Designing a minibinder against a HicB-like antitoxin

How does a small helical protein hold on to a surface that mixes greasy side chains, exposed backbone and acidic groups? Burying nonpolar surface generally pays, but each polar group stripped of water needs a new partner. Our target is a HicB-like antitoxin domain-containing protein from Staphylococcus delphini, and our binder has 70 residues.

Target sequence: MKYHFYAVLQQEGTDYNVYFPDLPGVITCGSDIEEAVFMAQDALKGHLFVMEDDNDAIPRPSKFQELMNNLDTNEQLQLVTVETYQ

Starting binder: SDRTAARWIDILLAAARGLIAGGRPNLVFFRMIAAYTEEPLAEAEPEYRQTFQEKLDDIRRLIAEGEAMQ

Predicted structure:
């Protein structure tokens, strides 16, 4: 399956925290944006893979505009695309 | 499943411990771990309740360590 979910990158000093509003528990961090995005892709893929194996319901991703309205000033959105087993 | 959540939380705890060891505590990230751990604990099967409570205690200890480093 191919998935598209928005991650929130929250700046904390020089680091970035990452969470997915639609997928509680998919969290990670990185020392810069590039690392944060890489870690977000890895975390999202791993979590979705387990949800598929457990036949868990996978929520519909929120739209960009719905999420933009709720961001703090130190946060930004990143669309993350991953593919599981298909 | 509770087993899968427990393993995922262990990965997060390892990352948090690495940040502490590196002198770079990230309290917002640690609090996200705590919040996530509380959800599986609330719904856990009896055999997993102690496991999730122990993980919650661990992250709370890391939060306290990070606060002391600031």
């Amino acid at each position: 399956m191919k998935y598209h979910f928005y991650a929130v990158l929250q700046q904390e000093g020089t680091d970035y925290n990452v969470y997915f509003p639609d997928l509680p528990g998919v969290i990670t961090c990185g020392s810069d944006i590039e690392e944060a995005v890489f870690m977000a892709q890895d975390a999202l893929k791993g979590h979705l893979f387990v949800m598929e194996d457990d036949n868990d319901a996978i929520p519909r991703p929120s739209k960009f505009q719905e999420l933009m309205n709720n961001l703090d000033t130190n946060e930004q959105l990143q669309l993350v695309t991953v593919e599981t087993y298909q | 499943s509770d087993r899968t959540a427990a393993r995922w939380i262990d990965i997060l705890l390892a990352a948090a411990r690495g940040l502490i060891a590196g002198g770079r505590p990230n309290l917002v990230f640690f609090r996200m771990i705590a919040a996530y751990t509380e959800e599986p604990l609330a719904e856990a099967e009896p055999e997993y309740r102690q496991t999730f409570q122990e993980k919650l205690d661990d992250i709370r200890r890391l939060i306290a360590e990070g606060e002391a480093m600031q």

Every structure and outcome here is a computed prediction, with no measured affinity behind it. All mutations are in the binder, and each mutant is built from and compared with the baseline, the best design so far.

1. Q: What does Leu12→Ile do in the first helix? A: It scores level with the baseline, so Leu12 stays. Either isomer rests against target Ile27, which suggests that this nonpolar contact tolerates a shifted branch. New contacts from binder Arg3 to target Asp54, and from binder Val28 to target Glu12 and Asn17, bring no net gain.

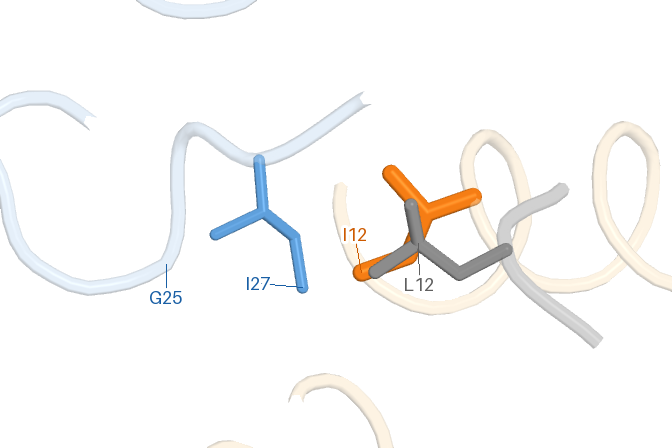
Leu12→Ile beside target Gly25 and Ile27, with the old side chain gray, the new one orange and target residues blue. Only one of the repeated predictions is pictured each time, with dashes for its possible hydrogen bonds; the description keeps to bonds found in a majority of the models.

2. Q: How about Thr4→Ser/Phe29→Ala, one mutation in each of the first two helices? A: The pair is predicted to bind worse. In the baseline, Thr4 meets target Val50 and Phe29 covers target Ile27, Thr28 and Cys29, but the mutant cannot be placed reliably. Losing the ring is a plausible cause, though Thr4's missing methyl may also matter.

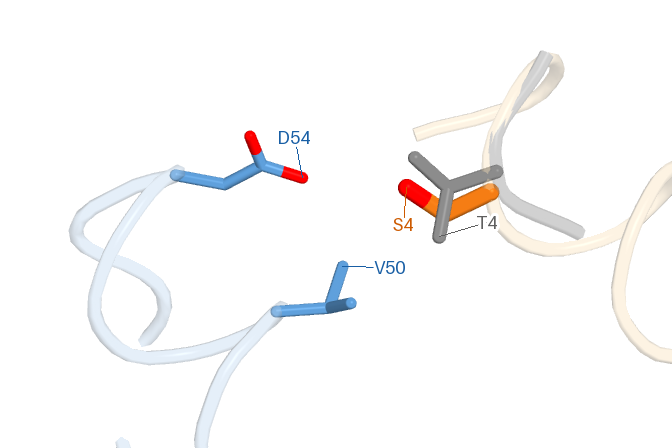
Thr4→Ser near target Val50 and Asp54, with the mutant laid onto the earlier design's pose.

3. Q: What follows from Ser1→Glu/Leu12→Trp? A: The modelled interaction gets weaker. Beforehand, the terminal Ser1 grazes target Asp54 and Leu12 sits against target Ile27; afterward, the binder's position is uncertain. Charge repulsion or crowding by the indole could each be responsible.

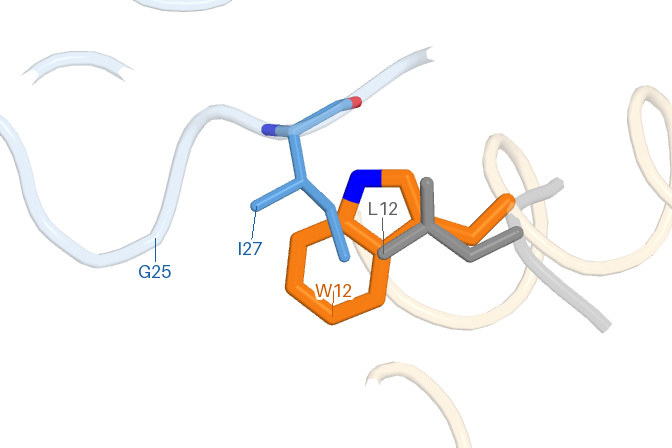
Leu12→Trp with target Gly25 and Ile27.

4. Q: Does Thr4→Asn, early in the first helix, make a difference? A: Predicted binding is essentially unchanged, and Thr4 stays. Asparagine keeps the contact with target Val50 and adds one with target Asp54, so another small polar residue seems to fit.

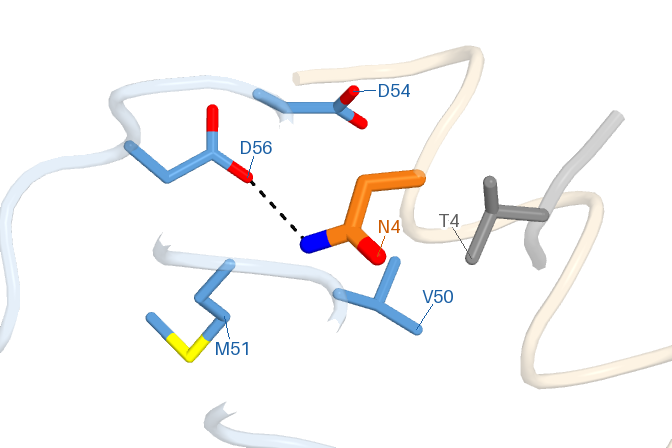
Thr4→Asn with target Val50, Met51, Asp54 and Asp56.

5. Q: What about Val28→Thr, in the second helix? A: It is predicted to stabilize the complex and becomes the baseline. Valine only brushes target Gln10, Glu12 and Asn17, whereas threonine settles against the latter two and hydrogen-bonds to Glu12. A hydroxyl in place of a methyl probably suits these polar neighbors. Binder Arg3 and Ile33 also gain contacts, with target Asp54 and Ile27 respectively.

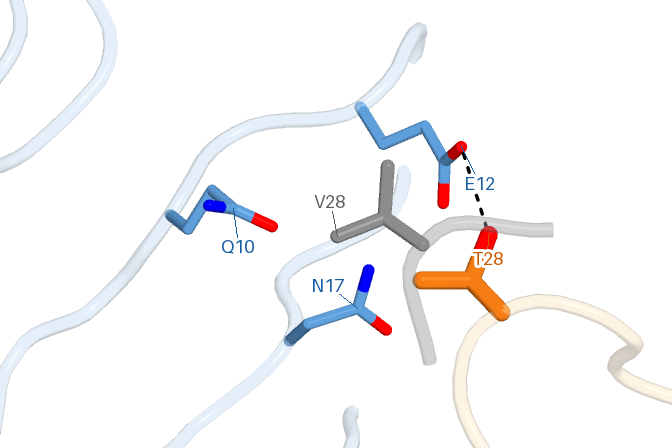
Val28→Thr with target Gln10, Glu12 and Asn17.

6. Q: Further along that helix, how does Ile33→Gln fare? A: It scores below the baseline. Isoleucine lies against target Ile27, which glutamine hardly reaches, and binder Trp8 loses its packing against target Gly25. The thinner nonpolar contact may explain the cost in this setting.

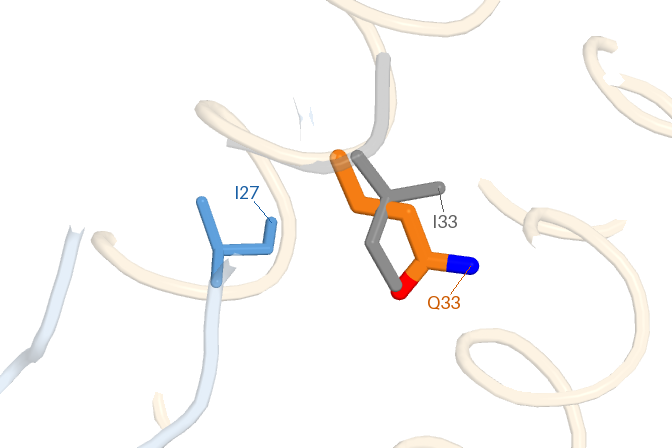
Ile33→Gln with target Ile27.

7. Q: What happens when Tyr36→His exchanges one ring for another in the second helix? A: The exchange is computed to be unfavorable. Tyrosine covers target Pro24 and Gly25, while histidine meets target Gly25 and Ile27. Packing also lapses between binder Trp8 and target Gly25, and between binder Ile33 and target Ile27. Aromatic rings stack well on proline, so leaving it uncovered plausibly hurts.

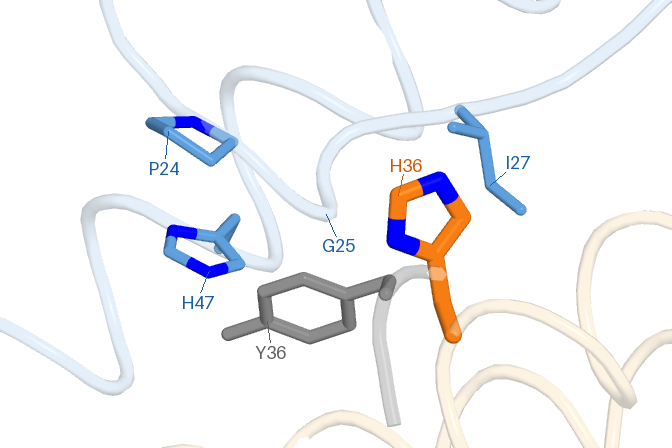
Tyr36→His with target Pro24, Gly25, Ile27 and His47.

8. Q: What would you expect of Trp8→Phe/Thr28→Arg? A: The mutant is predicted to bind far worse, and no dependable arrangement emerges. In the baseline, Trp8 nestles among target Gly25, Ala43, Gly46 and His47 and hydrogen-bonds to the Gly25 backbone, while binder Thr28 bonds to target Glu12. Phenylalanine lacks the indole NH and arginine may be too long, but we cannot divide the blame.

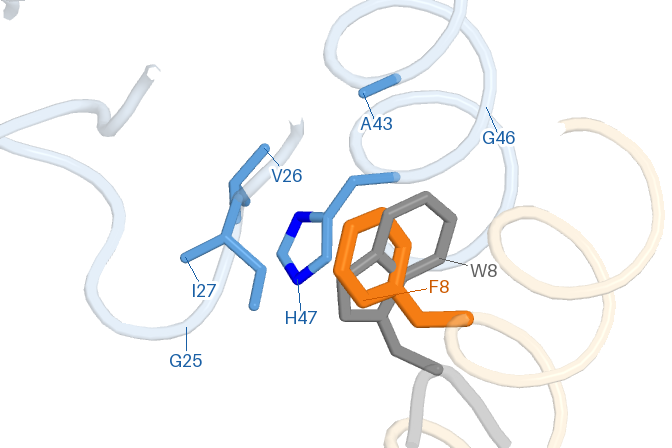
Trp8→Phe with target Gly25, Val26, Ile27, Ala43, Gly46 and His47.

9. Q: And Met32→Leu, in the second helix? A: This is predicted to destabilize the complex. Methionine stretches across target Asn17, Tyr19 and Ile27, whereas the leucine mutant has no trustworthy placement. Perhaps a flexible, unbranched chain follows these strands more closely than a forked one can.

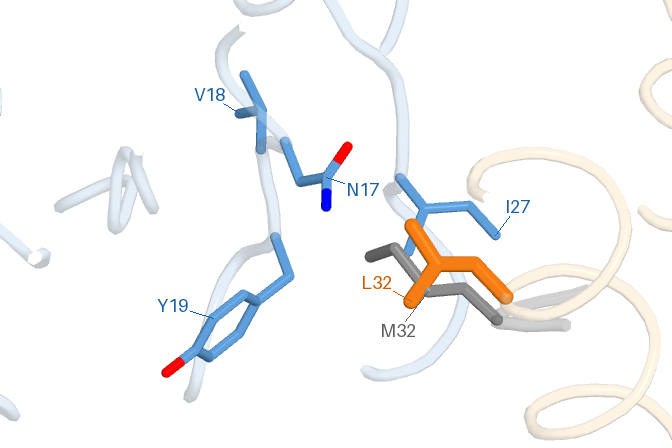
Met32→Leu with target Asn17, Val18, Tyr19 and Ile27.

10. Q: Back in the first helix, what does Arg7→Asn/Leu12→Ser do? A: It scores below the baseline. Arg7 forms salt bridges with target Asp53 and Asp54 and leans on target Val50; asparagine merely skims that valine. Serine likewise keeps little of leucine's contact with target Ile27. Either loss could matter, and other shifts, including a new hydrogen bond from binder Ser1 to target Asp54, do not compensate.

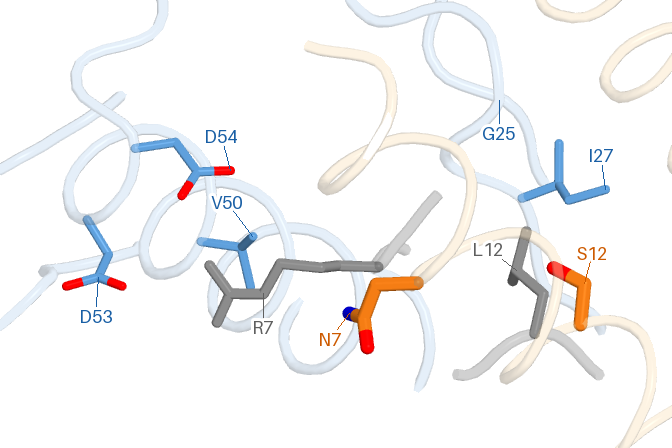
Arg7→Asn/Leu12→Ser with target Gly25, Ile27, Val50, Asp53 and Asp54.

11. Q: How does Thr4→Phe/Trp8→Arg turn out? A: The modelled interaction gets weaker. Phe4 touches target His47 and Val50 but gives up threonine's contact with target Met51 and its hydrogen bonds to target Asp54 and Asp56. Arg8 keeps the bond to the target Gly25 backbone without the indole's packing. Binder Ser1 and Arg3 lose contacts too, so no single cause stands out.

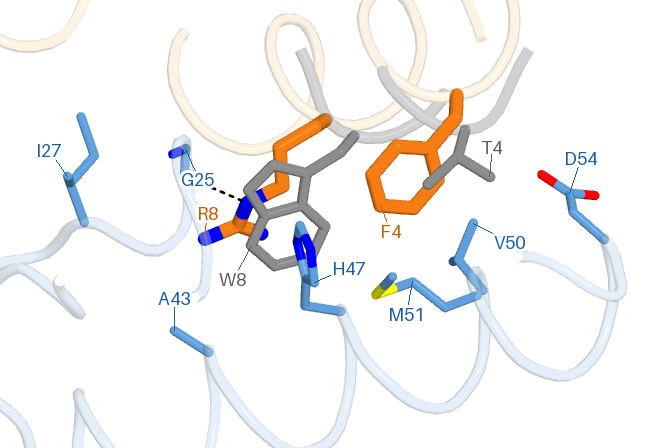
Thr4→Phe/Trp8→Arg with target Gly25, Ile27, Ala43, His47, Val50, Met51 and Asp54.

12. Q: What comes of Ala15→Arg, later in the first helix? A: It is predicted to bind far better and becomes the baseline. Alanine has no lasting target contact. Arginine forms a salt bridge with target Glu35, hydrogen-bonds to the target Cys29 backbone and lies along target Met39. Its reach and charge apparently recruit unused surface, outweighing binder Trp8's lost packing against target Gly25.

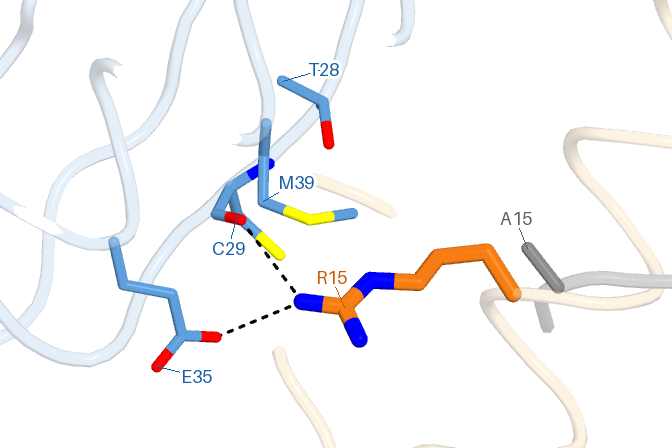
Ala15→Arg with target Thr28, Cys29, Glu35 and Met39.

13. Q: What about Ile33→Gln/Pro40→Gln, both in the second helix? A: The mutant scores above the baseline, and both mutations carry forward. Gln33 now keeps isoleucine's contact with target Ile27, while position 40 has no persistent target partner before or after. Removing proline may steady the helix, but Ile33→Gln scored lower alone on a different baseline, so neither mutation can claim the credit.

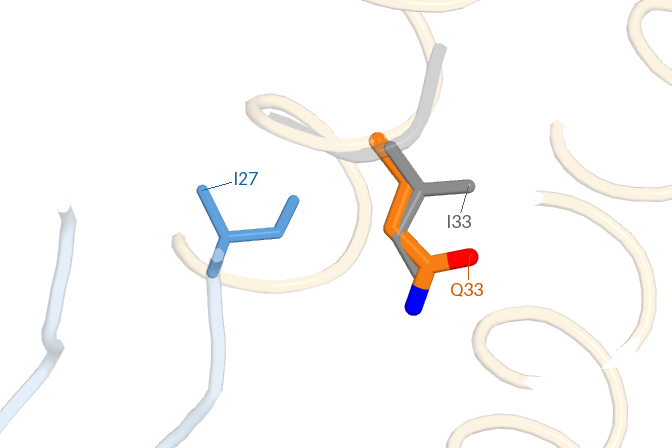
Ile33→Gln with target Ile27.

14. Q: What if Thr28→Val restores the starting residue? A: The reversal is computed to be strongly unfavorable. Valine touches target Glu12 and Asn17 but cannot make threonine's hydrogen bond to the glutamate, and binder Asn26 loses contact with target Cys29. Together with mutant 5, this points to the hydroxyl.

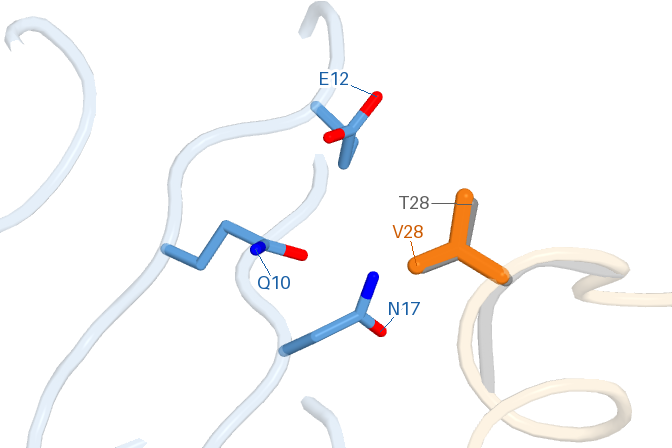
Thr28→Val with target Gln10, Glu12 and Asn17.

15. Q: Does Ile11→Val, in the first helix, change anything? A: The modelled interaction gets stronger, and Val11 joins the baseline. Neither side chain consistently touches the target, so the contacts do not explain the gain.

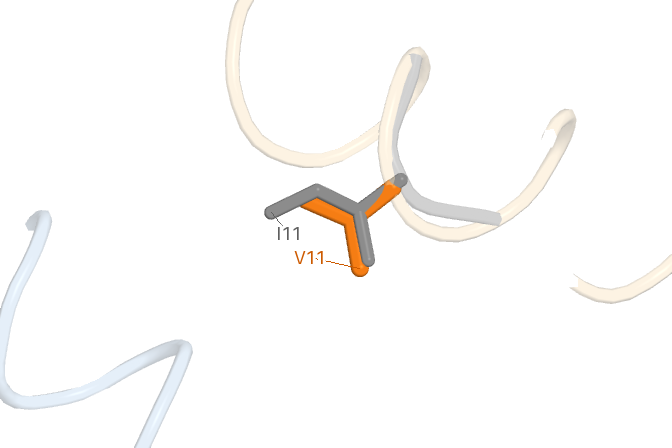
Ile11→Val, with no target residue close enough to be drawn.

16. Q: How does Asn26→Ser fare, in the loop before the second helix? A: It is predicted to bind worse. Asparagine hydrogen-bonds to target Asn17 and rests on target Cys29, while serine scarcely meets either. It is probably too short to span the gap.

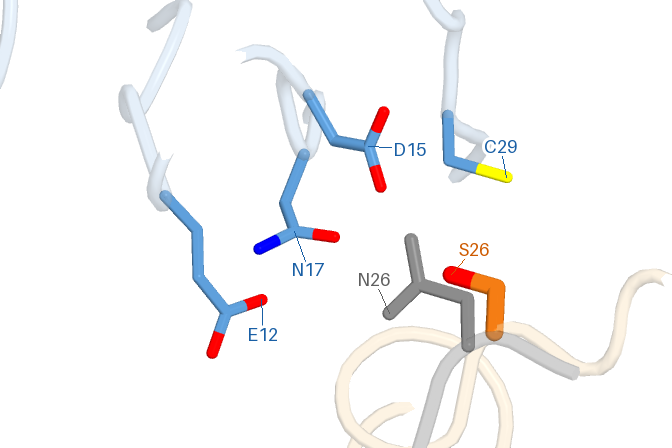
Asn26→Ser with target Glu12, Asp15, Asn17 and Cys29.

17. Q: What does Thr28→Val/Thr37→Ile do in the second helix? A: It scores far below the baseline. The hydrogen bond to target Glu12 disappears again, as does binder Asn26's contact with target Cys29. Neither residue at position 37 steadily engages the target. Mutant 14 makes Val28 the likely cause, leaving the effect of Ile37 unknown.

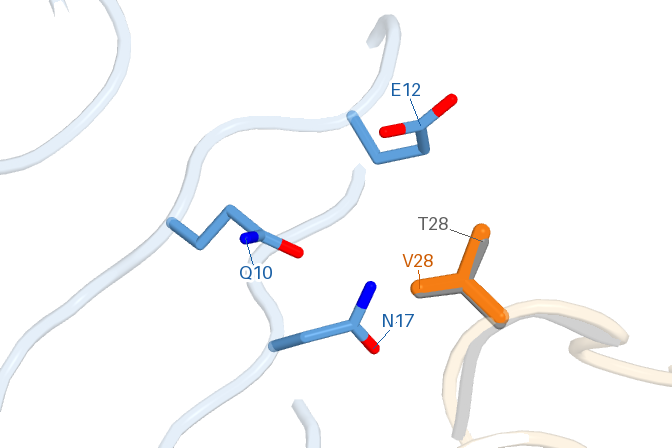
Thr28→Val with target Gln10, Glu12 and Asn17.

The best design is mutant 15, carrying Ile11→Val/Ala15→Arg/Val28→Thr/Ile33→Gln/Pro40→Gln. It is predicted to bind far better than the starting binder, and its interface is modelled with confidence.

Final binder: SDRTAARWIDVLLARARGLIAGGRPNLTFFRMQAAYTEEQLAEAEPEYRQTFQEKLDDIRRLIAEGEAMQ

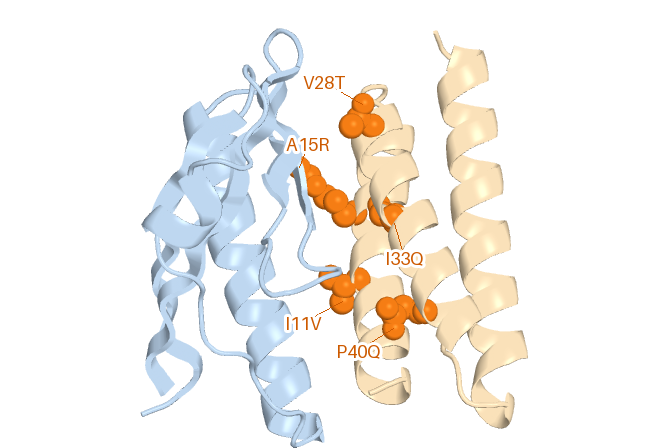
The final complex, with the target pale blue, the binder pale orange and side chains that differ from the start as orange spheres.

What, then, does this target want? The predictions favor a largely nonpolar center, with binder Leu12, Phe29 and Met32 gathered around target Ile27. Beside it, binder Tyr36 covers target Pro24 and Gly25, and binder Trp8 combines a broad ring with a hydrogen bond to the target backbone. Isoleucine also serves at position 12.

Around that center, they favor polar side chains of suitable reach: Arg15 for target Glu35 and the Cys29 backbone, Thr28 for target Glu12, and Asn26 for target Asn17. Binder Arg3, Arg7 and a small polar residue at position 4 complement the acidic patch around target Asp54, although their separate contributions are less certain.

The predictions argue against valine at binder position 28, serine at 26, leucine at 32 and histidine at 36, while glutamine at 33 appears to depend on context. Replacing Trp8 or Phe29, or greatly resizing Leu12, also looks risky, though that evidence comes only from paired mutations.